An aspartate projects from a helix of this fungal uridine/cytidine kinase, beside a largely nonpolar surface that the starting minibinder covered. Because all structures and outcomes here are model predictions, experiments might show different effects on binding.

Target sequence: MAVDMMVQFIDKKLVEKSRHHREALSRLEAECKEQPLSDHVVVLNGTPQIKAMNTILQDIDTSAEDFIFYFDRLAALVLEQSLNNVQFESLSINTPQGREYKGLAPKGEVSAVIVLRGGSAFESALKRTIPDCRTGRLLIQSSFKTGEPELHYLKLPEDIATHESVLLLDTQMASGGAALMAVQVLVDHGVALDKIVLATYSAGRIGLHRLMTVFPEIKVVVVNILADQEQRWVEKRYFRC

Starting binder: SKREELWRLFFRILRYFPSFSESELRAFERRILDLVRSFGFSDKFYRMFKKIFSRILKPSRRLNR

Here is the predicted structure of the unmutated complex.
């Protein structure tokens, strides 16, 4: 009852503002373009090799086989960067030649949470990079009536709240709605925000701004940041649908 | 559940937040925080929303020039 009254209040305000919403979004887009990214956002575009692989992924003429091959390679780099979010402890070992090596070992467990269906494109790289990783799945779809995200399926490792890091996997973030809901689900299951890494291929600037405004403690690893929102396309090319 | 309804309400506000004035966003903040209290959610949950709205309500650097 109190929530219904609040929804009516918000909807009344939205009707009052609807004709100016596009203008407000345009202003926010311009402001976001001029603002620096959070230092919690890592953009993987700093080497010629990554740019070359990304060029292949972006090219409409790339074959399905080459798309999958280069996406899996790039996804592995995204995952490697994401794995830096755990704590590390000092570890001394002996090399095969008998020399002491002072290195690091990651501390604790890592989980992955796949935002279906697009996030499934990360599974091959995940298996190769972290073969024993406990994996959860979320199905979040936009309501055809409202465009708002809806959670349709949830399966998480039971002890996910104790894990040193949780990698939230989705190939594209457009408006940020699905990512926001995915993070909210993890928070409601006890995951600390600073343990969450959103690992993605492409992100819209507005969606990223929303995400970092609501949950500034999370980390984001991304290859492409787009000024405008883009329809989902990566999973169609990866899964040939 | 009451938690899911609260998040859905908040995400609707967030989706359209560039269209709302500061006074409207403060009214939304008040109402969300009142719901958190009336539903009996934790102080941690209350403080989380308070911090979120504080970040949403920060003035633009362009507006300060």
């Amino acid at each position: 009852m109190a929530v219904d009254m609040m929804v009516q209040f918000i909807d009344k305000k939205l009707v009052e503002k609807s004709r100016h919403h596009r203008e407000a979004l345009s202003r926010l887009e311009a402001e976001c373009k001029e603002q620096p990214l959070s230092d919690h956002v890592v953009v993987l575009n700093g080497t010629p090799q990554i740019k070359a692989m990304n060029t292949i992924l972006q090219d409409i003429d790339t074959s399905a086989e080459d798309f999958i091959f280069y996406f899996d390679r790039l996804a592995a780099l995204v995952l490697e960067q994401s794995l830096n979010n755990v704590q590390f402890e000092s570890l001394s070992i002996n090399t095969p030649q008998g020399r002491e090596y002072k290195g690091l070992a990651p501390k604790g467990e890592v989980s992955a949470v796949i935002v279906l269906r697009g996030g499934s494109a990360f599974e091959s790289a995940l298996k190769r990079t972290i073969p024993d990783c406990r994996t959860g799945r979320l199905l979040i779809q936009s309501s055809f009536k409202t465009g708002e995200p809806e959670l349709h399926y949830l399966k998480l490792p039971e002890d996910i709240a104790t894990h040193e890091s949780v990698l939230l996997l989705d190939t594209q973030m457009a408006s940020g709605g699905a990512a926001l809901m995915a993070v909210q689900v993890l928070v409601d299951h006890g995951v600390a925000l600073d343990k969450i890494v959103l690992a993605t291929y492409s992100a819209g600037r507005i969606g990223l701004h929303r995400l970092m405004t609501v949950f500034p403690e999370i980390k984001v690893v991304v290859v492409n940041i787009l000024a405008d929102q883009e329809q989902r396309w990566v999973e169609k090319r990866y899964f040939r649908c | 559940s009451k938690r899911e309804e609260l998040w859905r309400l908040f995400f609707r506000i967030l989706r359209y937040f560039p269209s709302f004035s500061e006074s409207e966003l403060r009214a939304f903040e008040r109402r969300i925080l009142d719901l958190v209290r009336s539903f009996g959610f934790s102080d941690k949950f209350y403080r989380m929303f308070k911090k979120i709205f504080s970040r949403i309500l920060k003035p633009s650097r362009r507006l300060n020039r």

That aspartate, D188, met R3 and W7 of the binder's first helix. Further along, binder F10, F11 and L14 covered a patch including target L180 and V214, while R12 paired with target D11 and E148. The second helix lay against target M6, F9 and I10, and the third reached V214. Each round modified the best design so far.

The first round introduced I52M, with a favorable predicted effect on binding. In the third helix, isoleucine had touched target V214, and methionine reached F215 as well. Its longer, flexible chain probably fitted this nonpolar corner better, and it was retained.

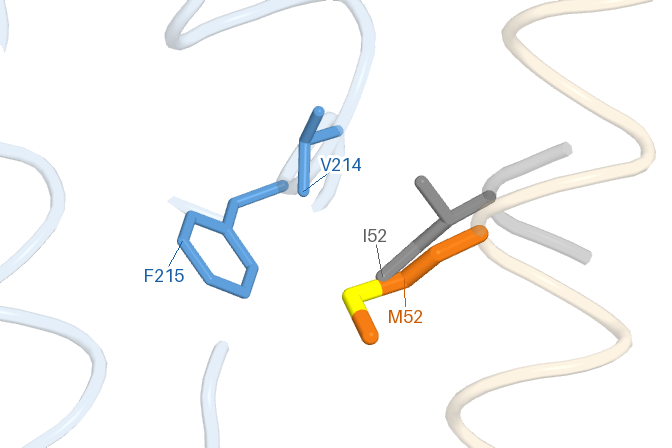
I52M beside target V214 and F215, with the old side chain gray, the new one orange and target residues blue. Here and below, any dashes link polar atoms that lie close in one sampled model; the discussion ignores those that don't recur across predictions.

The effect of R8S/R12D/I56V on predicted target engagement was a large reduction, leaving no reliable pose. Binder R8 and I56 had only grazed the target, but R12 had formed salt bridges with target D11 and E148. Placing a carboxylate between those acids was the likeliest cause, though it was not tested alone. The set was discarded.

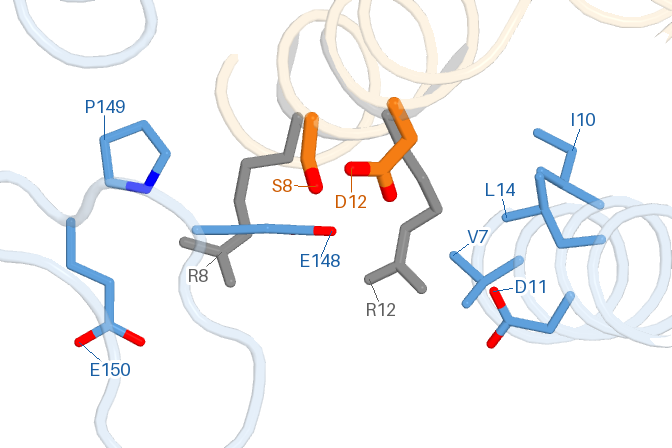
R12D and R8S, laid onto the earlier pose, near target D11 and E148.

Following E5A/E24D/S38E, predicted affinity increased. In the second helix, E24 had paired with target K17, whereas the shorter aspartate bridged both K13 and K17. Binder A5 kept the contact with target V3, and position 38 made no lasting contact either way. Better charge pairing may have helped, but credit could not be divided, and all three went forward.

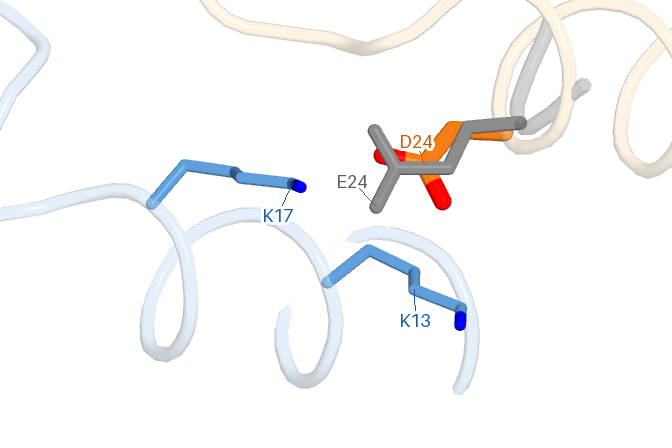
E24D with target K13 and K17.

In the R12A/F20M/D24R variant, the binder's modelled hold was much weaker. A12 still touched target I10 but lost the salt bridges to D11 and E148. R24 gave up the target's lysines for F9, and M20 in the loop lost the phenylalanine's packing against target K13 and L14. Dismantling both charged patches plausibly accounted for much of the loss, and nothing was kept.

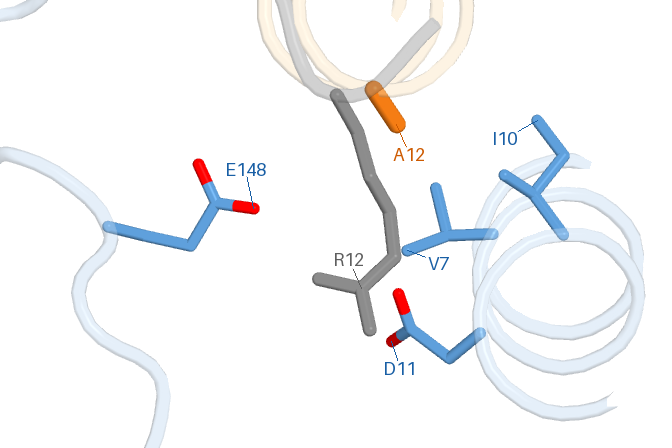
R12A near target I10, D11 and E148.

For the binder carrying W7F, predicted association was strongly disfavored relative to the best design so far. Tryptophan had lain against target Q184, D188 and F215 and donated a hydrogen bond to D188. Phenylalanine, smaller and without a donor, kept only Q184. Aromatic character alone was evidently insufficient, and W7 stayed.

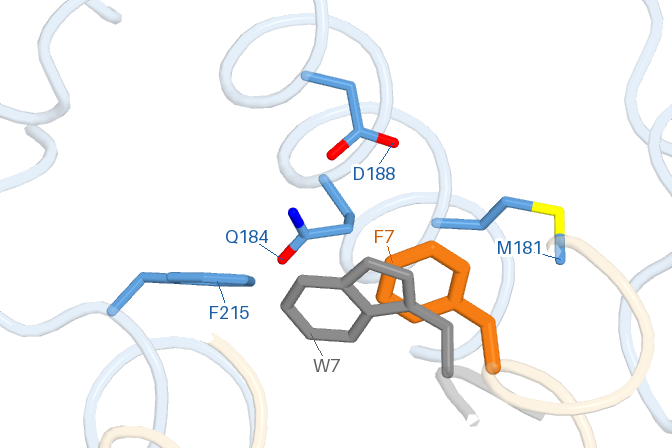
W7F among target M181, Q184, D188 and F215.

For W7M/S21Q/N64D, the model expected binding to fall. M7 touched target L180 and Q184 but lost D188 and F215. Binder Q21 gained a hydrogen bond to target K17, while D64 lost a marginal contact with R27. The drop was smaller than with W7F, perhaps through methionine's flexibility or the new bond, but the set was still rejected.

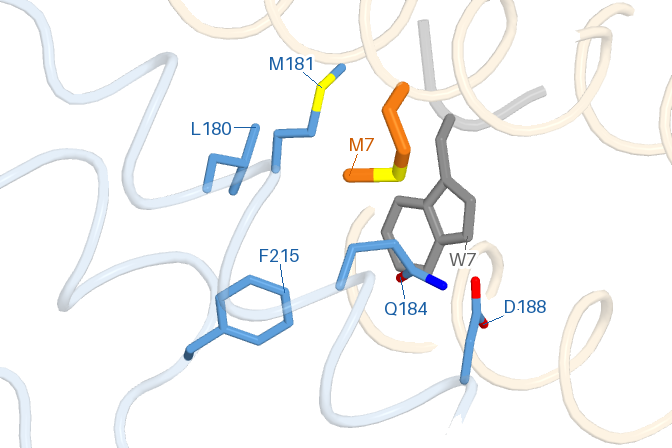
W7M with target L180, M181, Q184, D188 and F215.

Next came Y16N/M48N/K51R, whose predicted effect was favorable. Position 16, in the first helix, still touched target L14, while positions 48 and 51 in the third remained at or beyond the interface's edge. Elsewhere, binder E4 gained a hydrogen bond to the backbone of target L151, and W7 lost its bond to D188 and its contact with F215. These shifts did not clearly explain the gain. All three substitutions were adopted.

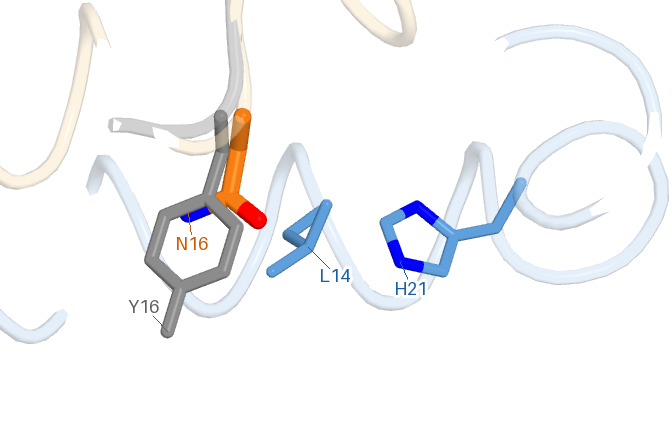
Y16N beside target L14 and H21.

With L14M/I32A/F45D, computed engagement dropped sharply, and no dependable pose emerged. Binder L14 had sat against target L180, R210 and V214, I32 had covered M6, and F45 had just brushed D188. The set reshaped one nonpolar contact, shrank another and put an acid near an acid. Any of these could have hurt, and none was retained.

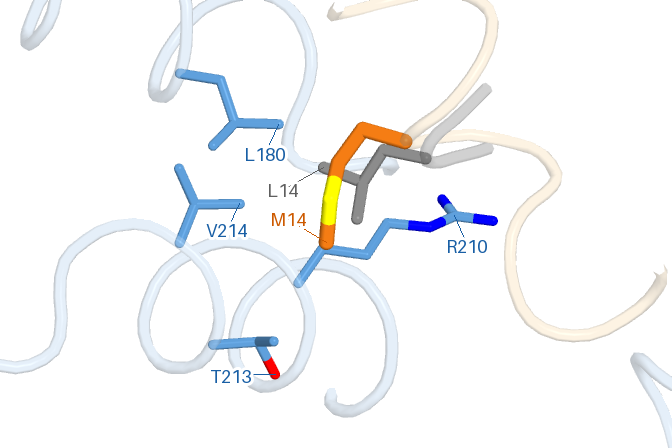
L14M facing target L180, R210, T213 and V214.

After F10S/I13V/N16V, predicted affinity decreased greatly, again without a trustworthy pose. These first-helix positions had contacted target V214, I10 and L14, respectively. Serine and valine at 10 and 13 removed nonpolar bulk, and all three new residues are relatively poor helix formers, so packing and helix stability may both have suffered. The set was dropped.

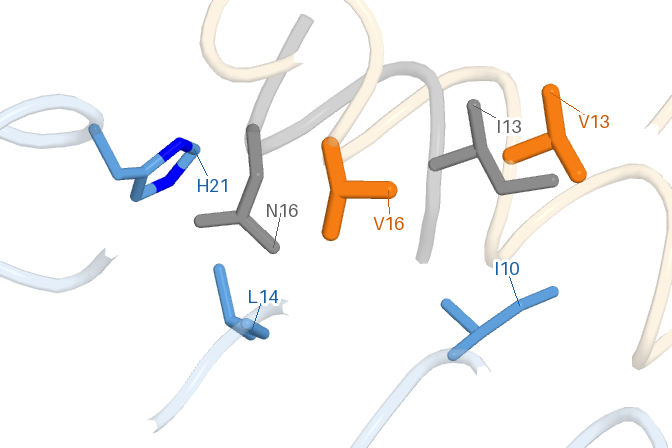
N16V and I13V near target I10, L14 and H21.

In the F10W/L14F/F20G variant, the predicted hold was far weaker, and the binder could not be placed with confidence. Larger rings at 10 and 14 may have crowded the surface around target V214 and L180, while glycine removed the loop side chain that had covered target K13 and L14. The causes could not be separated, and the original residues stayed.

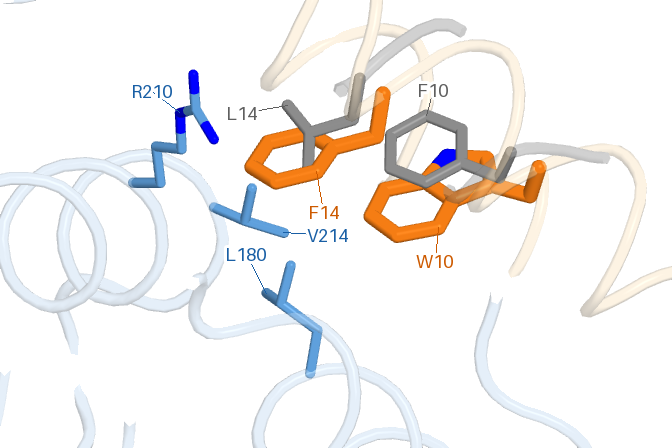
L14F and F10W against target L180, R210 and V214.

With F11Y, modelled association was on par with the best design so far. The ring kept its contacts with target E148, P149, G177 and L180, and the hydroxyl added a hydrogen bond to S175. That bond may only have repaid the cost of taking the hydroxyl out of water. F11 remained.

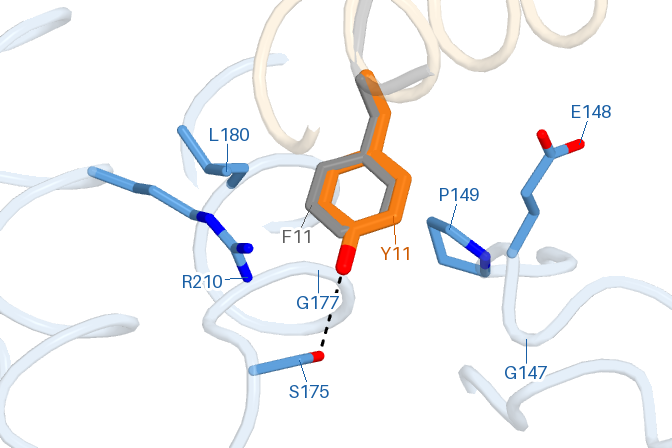
F11Y among target E148, P149, S175, G177 and L180.

For W7L, binding was expected to fall steeply. By now tryptophan spanned target M181, Q184, V185 and D188, and leucine reached only the first two. Binder L14 also lost target L180. Since W7 no longer made its hydrogen bond, the loss suggested that the indole's breadth mattered in itself, and it was left in place.

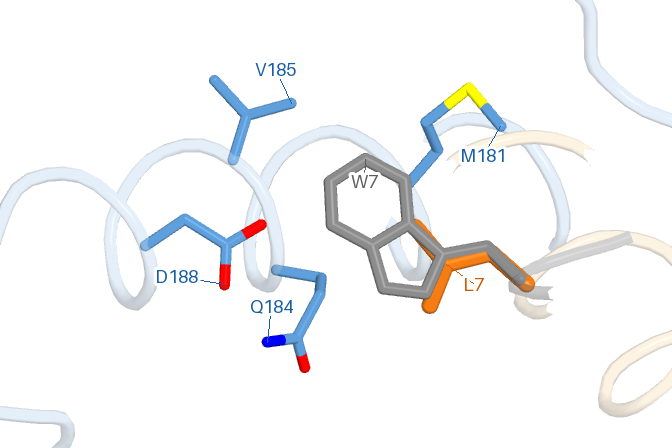
W7L beside target M181, Q184, V185 and D188.

The entry for E4Y/S19V/N48T was a strongly unfavorable predicted effect. Y4 exchanged the bond to the target's L151 backbone for one to D188 and spread onto V185, while W7 lost M181, V185 and D188. Tyrosine may thus have displaced the tryptophan. Binder V19 traded a hydrogen bond to target H21 for packing, and T48 made no stable contact. The combination was set aside.

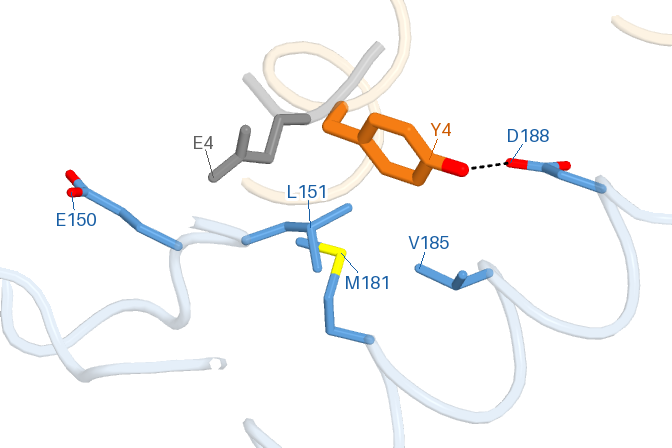
E4Y with target L151, M181, V185 and D188.

With S19V/R55N/P59A, predicted engagement improved. V19, at the end of the first helix, packed against target K17 and H21 in place of serine's hydrogen bond, so the valine alone was unlikely to explain the preceding loss. N55 surrendered a salt bridge to target E217 but bonded to the V214 backbone. A59 only grazed target T213, yet removing proline may have steadied the third helix, where L63 now reached target E31. The three were carried forward together.

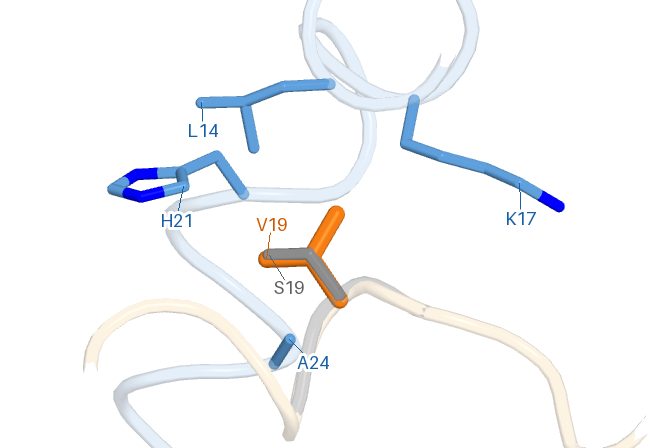
S19V near target L14, K17, H21 and A24.

Following R3H/W7Y/R15Q, computed affinity decreased. H3 lost the salt bridge to target D188. Y7 made a hydrogen bond to that aspartate but no longer covered V185, and Q15 preserved the bonds to target T146 and R210. Lost charge pairing and a smaller ring were both plausible causes, and the set was not adopted.

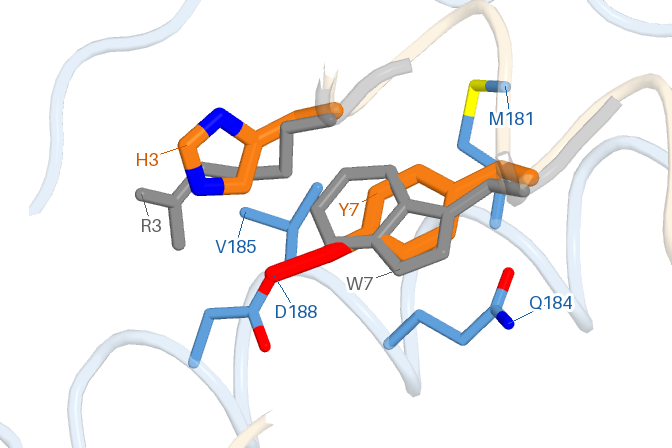
W7Y and R3H with target M181, Q184, V185 and D188.

The best design overall combined I52M, E5A/E24D/S38E, Y16N/M48N/K51R and S19V/R55N/P59A. It was predicted to bind far better than the start, with a confidently modelled interface.

Final binder: SKREALWRLFFRILRNFPVFSESDLRAFERRILDLVREFGFSDKFYRNFKRMFSNILKASRRLNR

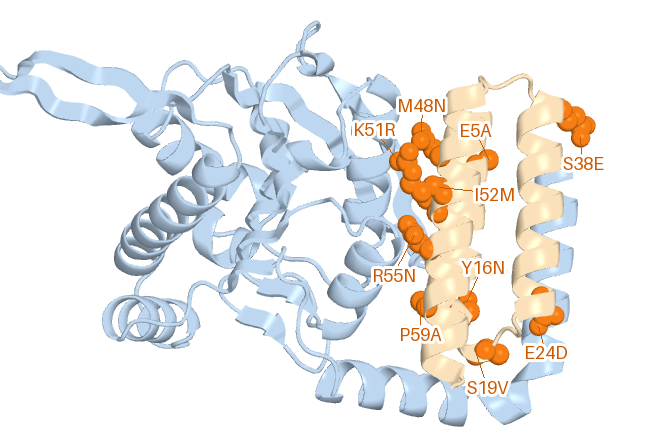
The final complex, with the target pale blue, the binder pale orange and side chains that differ from the start as orange spheres.

For this target, the predictions favor a first helix with tryptophan at 7, spread across target M181 to D188, and phenylalanine or tyrosine at 11. They favor methionine at 52 beside target V214 and F215. Less directly, since the evidence came from combined substitutions, they support retaining binder F10, I13, L14, F20 and I32 as nonpolar contacts, with arginines at 3 and 12 facing the target's acids and aspartate at 24 facing its lysines. Valine at 19, asparagine at 55 and a third helix without proline at 59 also belonged to a favored set. The changes to avoid appear to be shrinking residue 7, crowding it from position 4, resizing the side chains at 10 and 14, and removing or reversing the complementary charges.